An aspartate sits near the start of an acid-rich helix, just past a lysine and a leucine, in our target: an HTH luxR-type domain-containing protein from a Poribacteria bacterium. We will work through mutants of an antibody Fv directed at this protein, comparing each with the parent, the best design up to that point. Every structure and outcome described here comes from a model's prediction, with no experiment behind it.

The target sequence is: MPKRVSAKQLLTACRMSFDGKSNREIANALDFSETTVSNWRKLDIWQEFEAELIDAYKQKVLNLESVTPS

The starting Fv is: VH: DVQLVESGGGLVQPGGSRKLSCAASGFTFSDHGMHWVRQAPEKGLEWVAYIFHSGSLIYYADTVKGRFTISRDNPKNTLFLQMTSLRSEDTAMYYCARGPRLNSPLPRYMDVWGAGTTVTVSS VL: DIQLTQSPASLAVSLGQRVTISCRASESLLLAGNSQLQWYQQKPGQPPKLLIYAATNLQSGVPARFSGSGSGTDFSLNIHPVEEDDIAMYFCQQSLRSPHTFGGGTKLEIK

A model of the two together, with the target as the first chain:
Amino acid sequence: MPKRVSAKQLLTACRMSFDGKSNREIANALDFSETTVSNWRKLDIWQEFEAELIDAYKQKVLNLESVTPS
Amino acid sequence: DVQLVESGGGLVQPGGSRKLSCAASGFTFSDHGMHWVRQAPEKGLEWVAYIFHSGSLIYYADTVKGRFTISRDNPKNTLFLQMTSLRSEDTAMYYCARGPRLNSPLPRYMDVWGAGTTVTVSS
Amino acid sequence: DIQLTQSPASLAVSLGQRVTISCRASESLLLAGNSQLQWYQQKPGQPPKLLIYAATNLQSGVPARFSGSGSGTDFSLNIHPVEEDDIAMYFCQQSLRSPHTFGGGTKLEIK
């Protein structure tokens, strides 16, 4: 049986990737193979959470621009 | 009541264009990813497209890539499907369907469906 | 693309009997302990209605005589006892990766 990943581990891995961690770093931290982490990136749940993180970050940046006058 | 209402269908010639609308009410539209699904007469369901709640992530079926564009206007609670270069095989009932709320770890199921709008591509 | 094969394509049963509809995926749909497989009912002249999500979870408002089972690649929708209201097409659908493919459908009739 392949090693089971939890929903929490998948979202943690996606957050680590968003924060700049490599597939190797993520794999080592969560005790999975790099190939397994690479396959996670193709999943809809990963891509949608990544989009949520990007959307939230963009909003944070836009808010800083609107509050920080030139 | 939670409701989705499609409109904009009709008869169109091959190579033509048509824009479908889906009006949402009774829920927070901007919290949900949305789908278009079609069904040719007396055939099965074919998933067509998906758009993330913010509009930032979009997927298409290979059969419609490059010809169809999904979009949404969250302030107006409206989902769209712009269809171009229409072919006879695009003849179908087109449904809009609601996906789960944002930040859900659940499968991307479709829990609310509209009644559909028919597009007929006839030469 | 992930292919979903439903069987049978159609069936007719007597009221009160048990129906089992099969859906087989071309690759495992298992993710984080949950299979990314849904079941929908489509009654004549109506849009589809969600019955089961994540292979085994009954959607709110769906009668307990519907159930889903299976994991990985092999899934079943079970209806017991079958009622006249259950005349419909039934579709499985996967949500692991785009495109979110549907099975070919199973038509249920009452003899």

Numbering runs sequentially along each chain and follows no antibody scheme. Antibody residues are labelled heavy-chain or light-chain. The starting Fv has no reliable modelled placement on the target, so we begin without contacts to guide us.

With heavy-chain Y59->S/light-chain R97->Y, predicted engagement with the target likely remains steady. In this mutant the CDR-L3 tyrosine rests against target K42 and L43, while the CDR-H2 serine finds no lasting partner. A visible contact does not by itself make a better design, and we keep the parent.

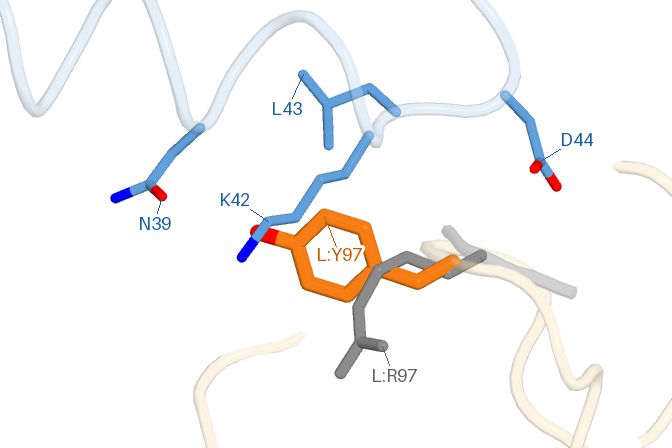
Light-chain R97->Y near target N39, K42, L43 and D44, with the old side chain gray, the new one orange and target residues blue. In every panel, a dashed line is a polar contact in that particular model; the text goes by what most predictions agree on, which may be fewer bonds.

Relative to the parent, heavy-chain S54->G/light-chain L96->F makes the predicted interaction weaker. The first swap removes a hydroxyl from CDR-H2, and the second puts a bulky ring in CDR-L3. Neither parent nor mutant settles convincingly on the target, so contacts cannot tell us why.

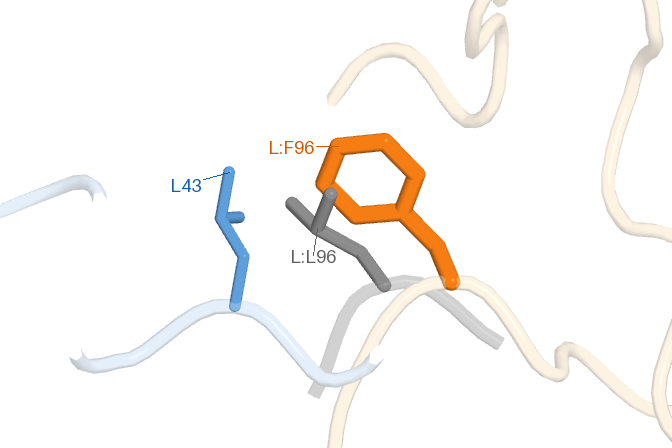
Light-chain L96->F beside target L43.

The binder is changed by heavy-chain R108->Y/light-chain S95->A, and the model forecasts impaired binding. CDR-H3 trades a positive charge for an aromatic ring, and CDR-L3 loses a hydroxyl. The placement is still uncertain, which leaves this result unexplained too.

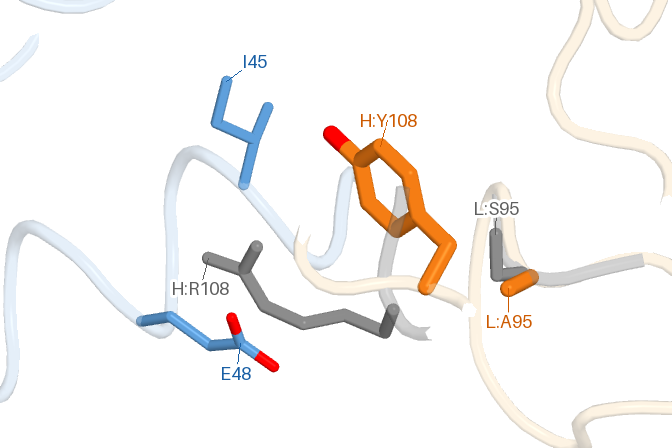
Heavy-chain R108->Y/light-chain S95->A, with target I45 and E48.

My read on heavy-chain G99->H/S104->T, from the prediction, is a probable gain in affinity. The Fv now has a definable position on the target. Within CDR-H3, the histidine just brushes target E48, and the threonine makes no consistent contact. Replacing a flexible glycine may help organize the loop, but such slight contact explains little, and neither swap is tested alone. Both go into the new parent.

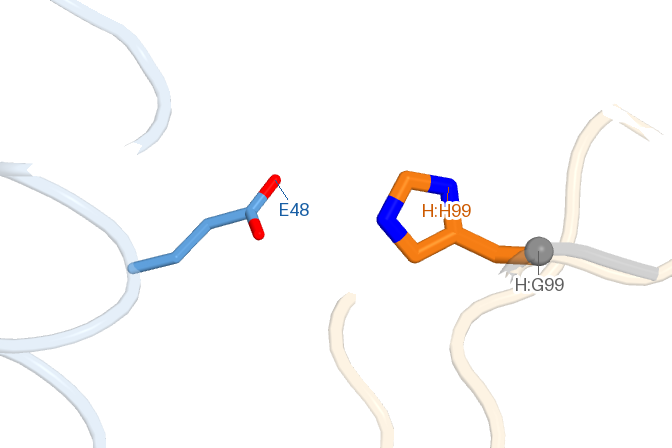
Heavy-chain G99->H beside target E48.

The light-chain L30->W/R97->W mutant may well bind less tightly than the parent, according to the model. In the parent, these CDR-L1 and CDR-L3 residues only graze the target, the leucine at R4 and the arginine at K42 and D44. Such loose spots might seem to invite large rings, yet with both tryptophans the complex becomes uncertain. Either could be responsible.

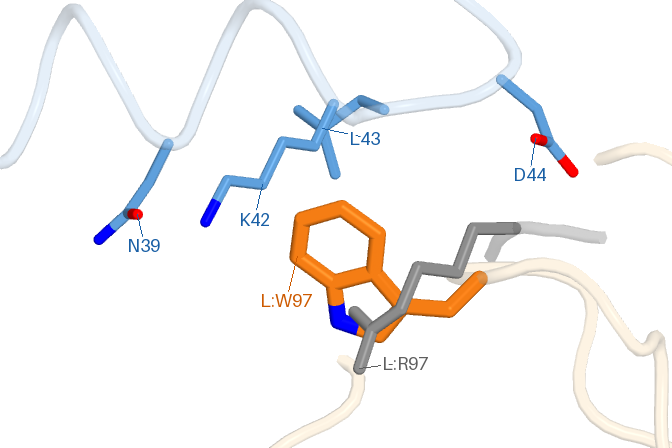
Light-chain R97->W among target N39, K42, L43 and D44.

The computed engagement of light-chain S98->E likely fades. The parent's CDR-L3 serine hydrogen-bonds to target D44 through both its backbone and its hydroxyl. Glutamate replaces that small donor with a longer, negative side chain, and no dependable placement remains. Repulsion between the carboxylates is a reasonable inference.

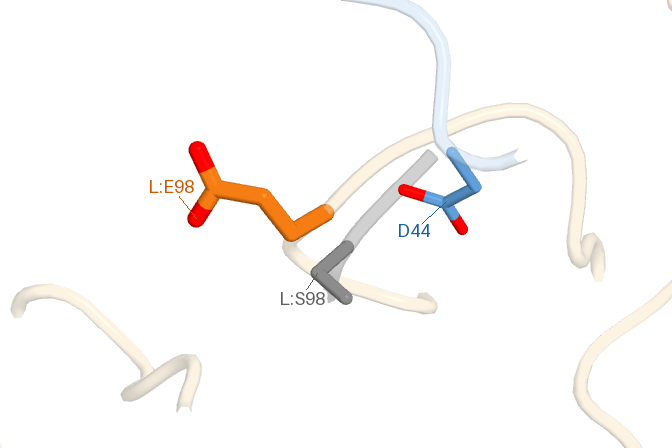
Light-chain S98->E beside target D44.

Compared with the parent, heavy-chain S56->L is predicted to make the interaction much weaker. This CDR-H2 serine hydrogen-bonds to target D55, farther along the acidic helix. Leucine cannot supply that side-chain bond, and the model no longer places the Fv reliably. Covering a carboxylate with hydrocarbon while removing its polar partner is probably costly.

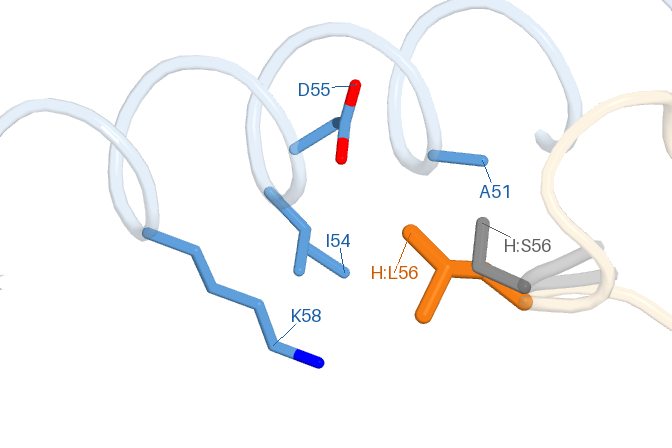
Heavy-chain S56->L near target A51, I54, D55 and K58.

Next comes light-chain R97->N, with no net effect expected on binding. The arginine barely reaches target K42 and D44, whereas asparagine forms a hydrogen bond to the D44 backbone. Elsewhere, heavy-chain Y59 stops packing against target Q47. The gain and loss may cancel, and the arginine's charge seems dispensable. The parent stays.

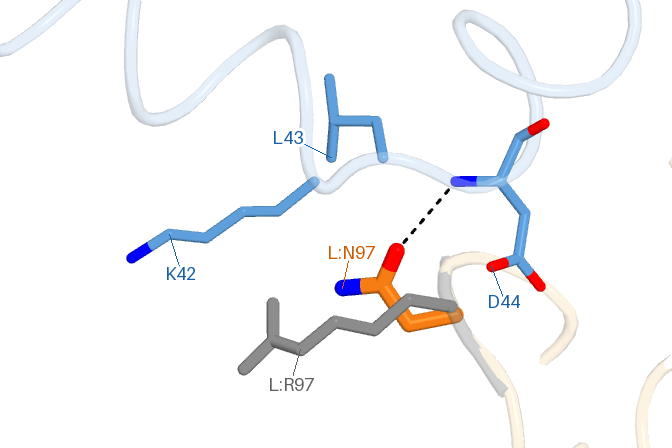
Light-chain R97->N near target K42, L43 and D44.

For light-chain R97->P, I read the prediction as a probable loss in affinity. The light touch on target K42 and D44 gives way to an uncertain complex. Since asparagine is tolerated here, losing the charge is an unlikely explanation. Proline restricts the backbone and lacks an amide hydrogen, so it may distort the stretch of CDR-L3 that presents light-chain S98 to the target.

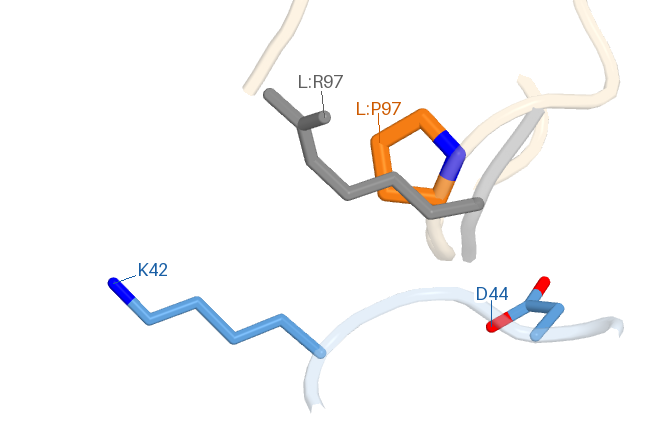
Light-chain R97->P near target K42 and D44.

Taken alone, light-chain L31->W may well leave the modelled binder holding less tightly than the parent. The CDR-L1 leucine nestles against target L10 and L43, a hydrophobic patch formed by residues far apart in sequence. With tryptophan, the Fv loses its clear placement. The new side chain is also hydrophobic, so size or shape is the likelier problem.

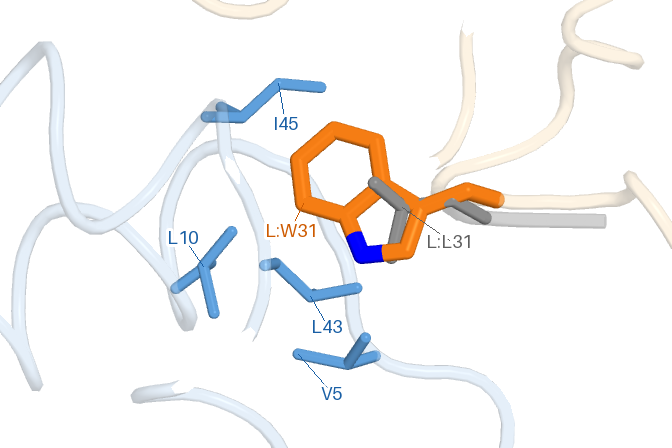
Light-chain L31->W among target V5, L10, L43 and I45.

With heavy-chain F52->D/light-chain R97->K, predicted engagement likely fades sharply. The parent's CDR-H2 phenylalanine lies across target E48, A51 and E52, while the arginine only skims K42 and D44. The mutant cannot be positioned with confidence. Exchanging a ring for an acid beside glutamates looks more damaging than the conservative lysine swap, though this pair cannot separate them.

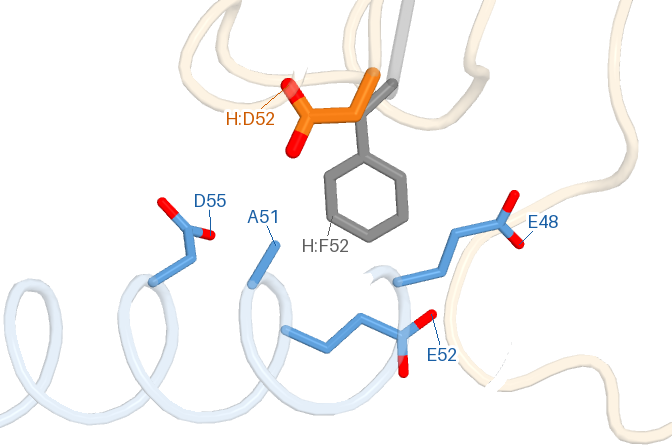
Heavy-chain F52->D facing target E48, A51, E52 and D55.

Relative to the parent, heavy-chain Y59->K makes the computed interaction stronger. Tyrosine packs against target D44 and Q47 and hydrogen-bonds to Q47. Lysine keeps a hydrogen bond to Q47 and forms a salt bridge with D44, although the light-chain S98 side chain loses its bond to that aspartate. A flexible positive group reaching the carboxylate plausibly outweighs the loss. We carry the lysine forward.

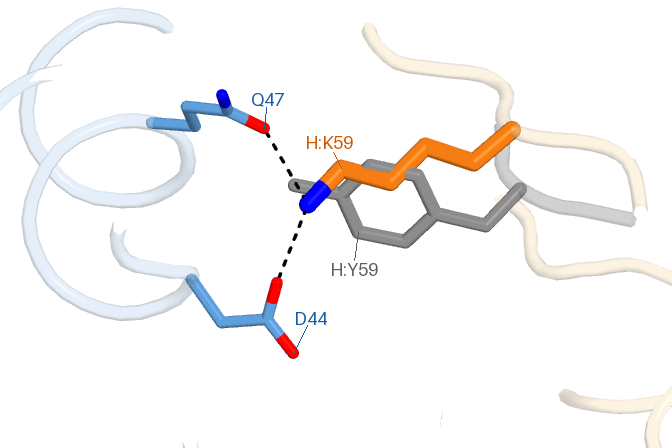
Heavy-chain Y59->K beside target D44 and Q47.

The new parent is changed by heavy-chain F52->L, and what follows in the model is impaired binding. Leucine still covers target E48 and A51 but misses E52. Its neighbours suffer too: heavy-chain Y50 loses a hydrogen bond to target E48, and heavy-chain L57 comes away from target A51. Light-chain S98 regains its bond to target D44, evidently without making up the difference. The broad ring may both cover the helix and support the side chains around it.

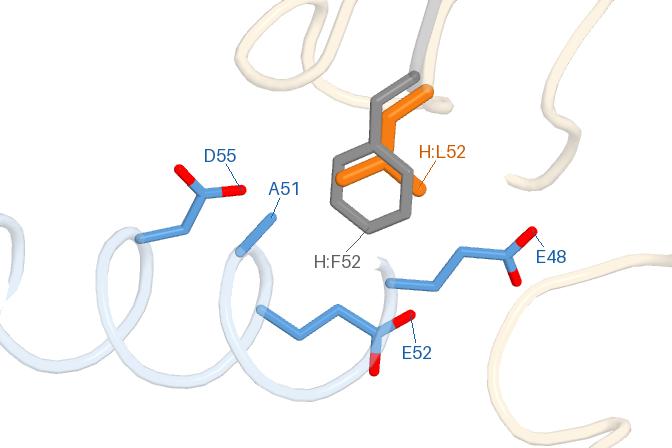
Heavy-chain F52->L facing target E48, A51, E52 and D55.

The prediction for heavy-chain K59->H/light-chain R97->D suggests a large loss in affinity. In the parent, the lysine bonds to target D44 and Q47, and the arginine now packs against target K42. The mutant has no trustworthy placement. Histidine is shorter than lysine and mostly neutral, while aspartate brings negative charge close to target D44. Either change, or both, could work against this acidic surface.

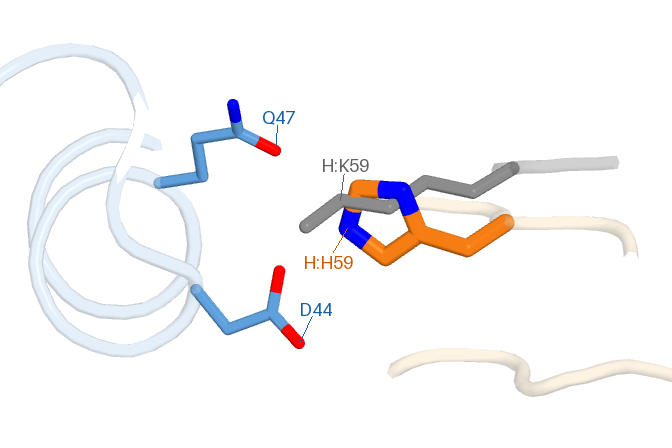
Heavy-chain K59->H beside target D44 and Q47.

The heavy-chain R108->A/light-chain H100->Q mutant may well bind far more tightly than the parent, the model suggests. Neither arginine nor alanine at the CDR-H3 position holds a steady contact. In CDR-L3, glutamine keeps the histidine's hydrogen bond to target D44 but not its packing. Elsewhere, heavy-chain L102 gains packing on target F49, the light-chain S98 bond to target D44 returns, and heavy-chain Y50 loses its bond to target E48.

Removing bulk may let the loops settle better, but the contacts only partly account for so large a change, and we cannot credit either swap alone. Both are carried forward.

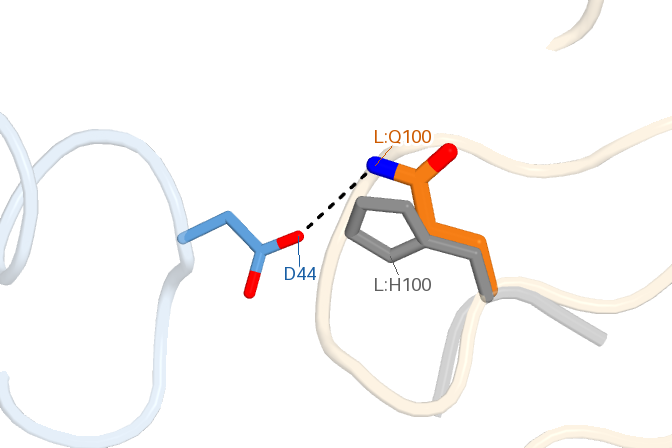
Light-chain H100->Q beside target D44.

The modelled engagement of heavy-chain L102->S/light-chain G33->E likely weakens. The CDR-H3 leucine packs against target E48, F49 and E52, and serine offers only a hydrogen bond to E52. In CDR-L1, glycine grazes target R4, but glutamate forms no stable contact despite its opposite charge. Light-chain L31 does gain packing on target I45. Lost nonpolar cover on the helix is a plausible cause, though the glutamate may contribute.

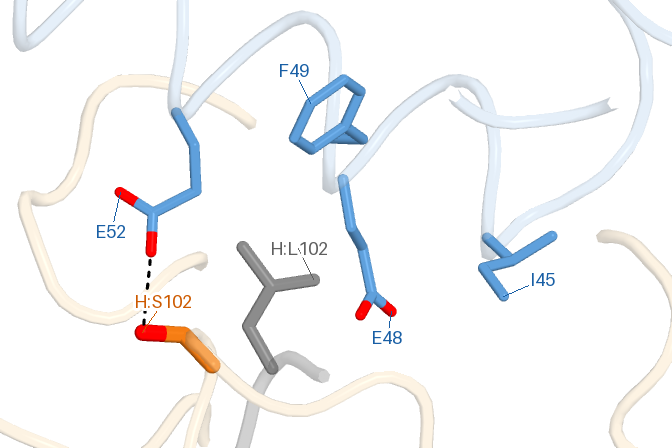
Heavy-chain L102->S near target I45, E48, F49 and E52.

Against the parent, heavy-chain S56->I/A108->L makes the predicted interaction weaker. Isoleucine trades the serine's hydrogen bond to target D55 for packing on A51, I54 and D55. Leucine reaches target D44 and E48, where alanine had no steady contact. Heavy-chain Y50 regains its bond to target E48, and heavy-chain H53 packs on target E52. However, heavy-chain H99 loses both its hydrogen bond and its packing at target E48, and heavy-chain L102 also leaves that glutamate.

The added packing appears to displace better interactions. Blame cannot be divided between the swaps, but the result agrees with the earlier leucine at heavy-chain position 56.

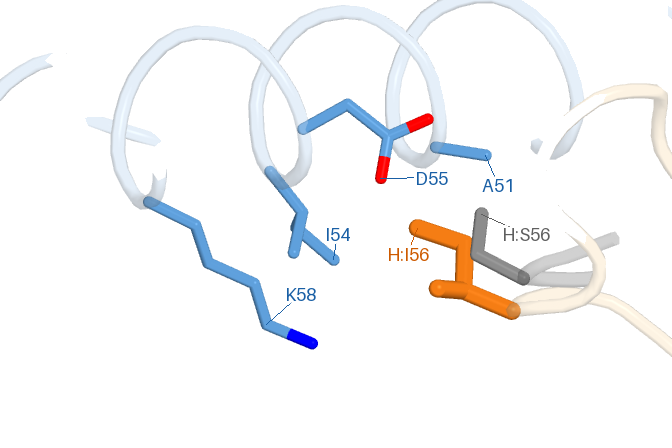
Heavy-chain S56->I near target A51, I54, D55 and K58.

The binder is changed by heavy-chain S54->P/L57->Y, and severe impairment is the computed result. In the parent's CDR-H2, the serine hydrogen-bonds to target D55 and the leucine fits against target Q47, E48 and A51. The mutant's position on the target is unresolved. Proline removes a donor and constrains the loop, while tyrosine may crowd the helix, so either could be at fault.

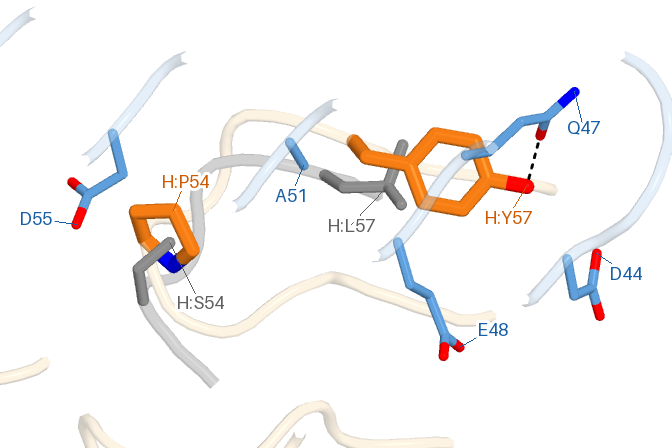
Heavy-chain S54->P/L57->Y near target D44, Q47, E48, A51 and D55.

The best design overall carries heavy-chain Y59->K/G99->H/S104->T/R108->A and light-chain H100->Q. It is predicted to bind far better than the starting Fv, and its interface is modelled with confidence.

Its sequence is: VH: DVQLVESGGGLVQPGGSRKLSCAASGFTFSDHGMHWVRQAPEKGLEWVAYIFHSGSLIKYADTVKGRFTISRDNPKNTLFLQMTSLRSEDTAMYYCARHPRLNTPLPAYMDVWGAGTTVTVSS VL: DIQLTQSPASLAVSLGQRVTISCRASESLLLAGNSQLQWYQQKPGQPPKLLIYAATNLQSGVPARFSGSGSGTDFSLNIHPVEEDDIAMYFCQQSLRSPQTFGGGTKLEIK

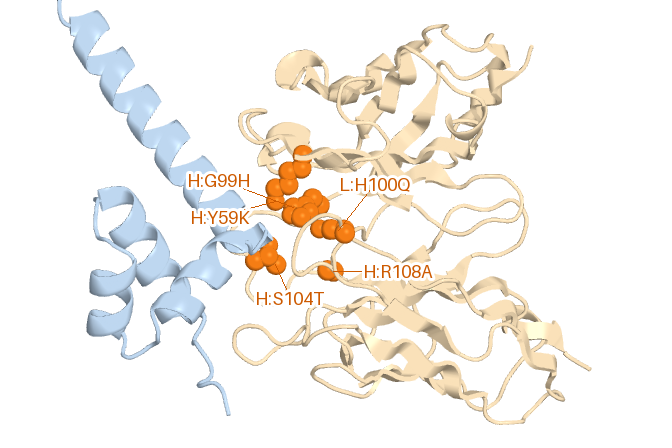
The whole final complex, with the target pale blue, the binder pale orange and side chains that differ from the start shown as orange spheres.

For this target, the predictions favor surrounding D44 with hydrogen-bond donors and a well-placed positive charge. Heavy-chain K59 supplies the salt bridge and also bonds to target Q47. Light-chain S98 and Q100 add neutral polar partners, and light-chain L96 makes a backbone-to-backbone bond with the aspartate while packing on target L43. Farther along the helix, the favored partners are also polar: heavy-chain H99 for target E48, heavy-chain H53 for target E52, and the small hydroxyls of heavy-chain S54 and S56 for target D55.

Between these bonds, the predictions favor fitted nonpolar cover. That means an aromatic ring at heavy-chain F52 over target E48, A51 and E52, flanked by heavy-chain Y50 and L57, with heavy-chain L102 reaching target F49. Light-chain L31 suits the target's L10 and L43 patch as a medium-sized hydrophobe, while light-chain L30 and A32 rest on target R4, S6 and A7. Light-chain position 97, beside target K42, accepts asparagine as well as arginine, and the best design keeps heavy-chain position 108 small.

The predictions argue against acids facing the acidic helix, hydrophobes in place of the serine at heavy-chain position 56, tryptophan at light-chain position 31, and proline within the contacting loops. Above all, they favor judging a swap by the whole interface, because a new contact can cost a better one nearby.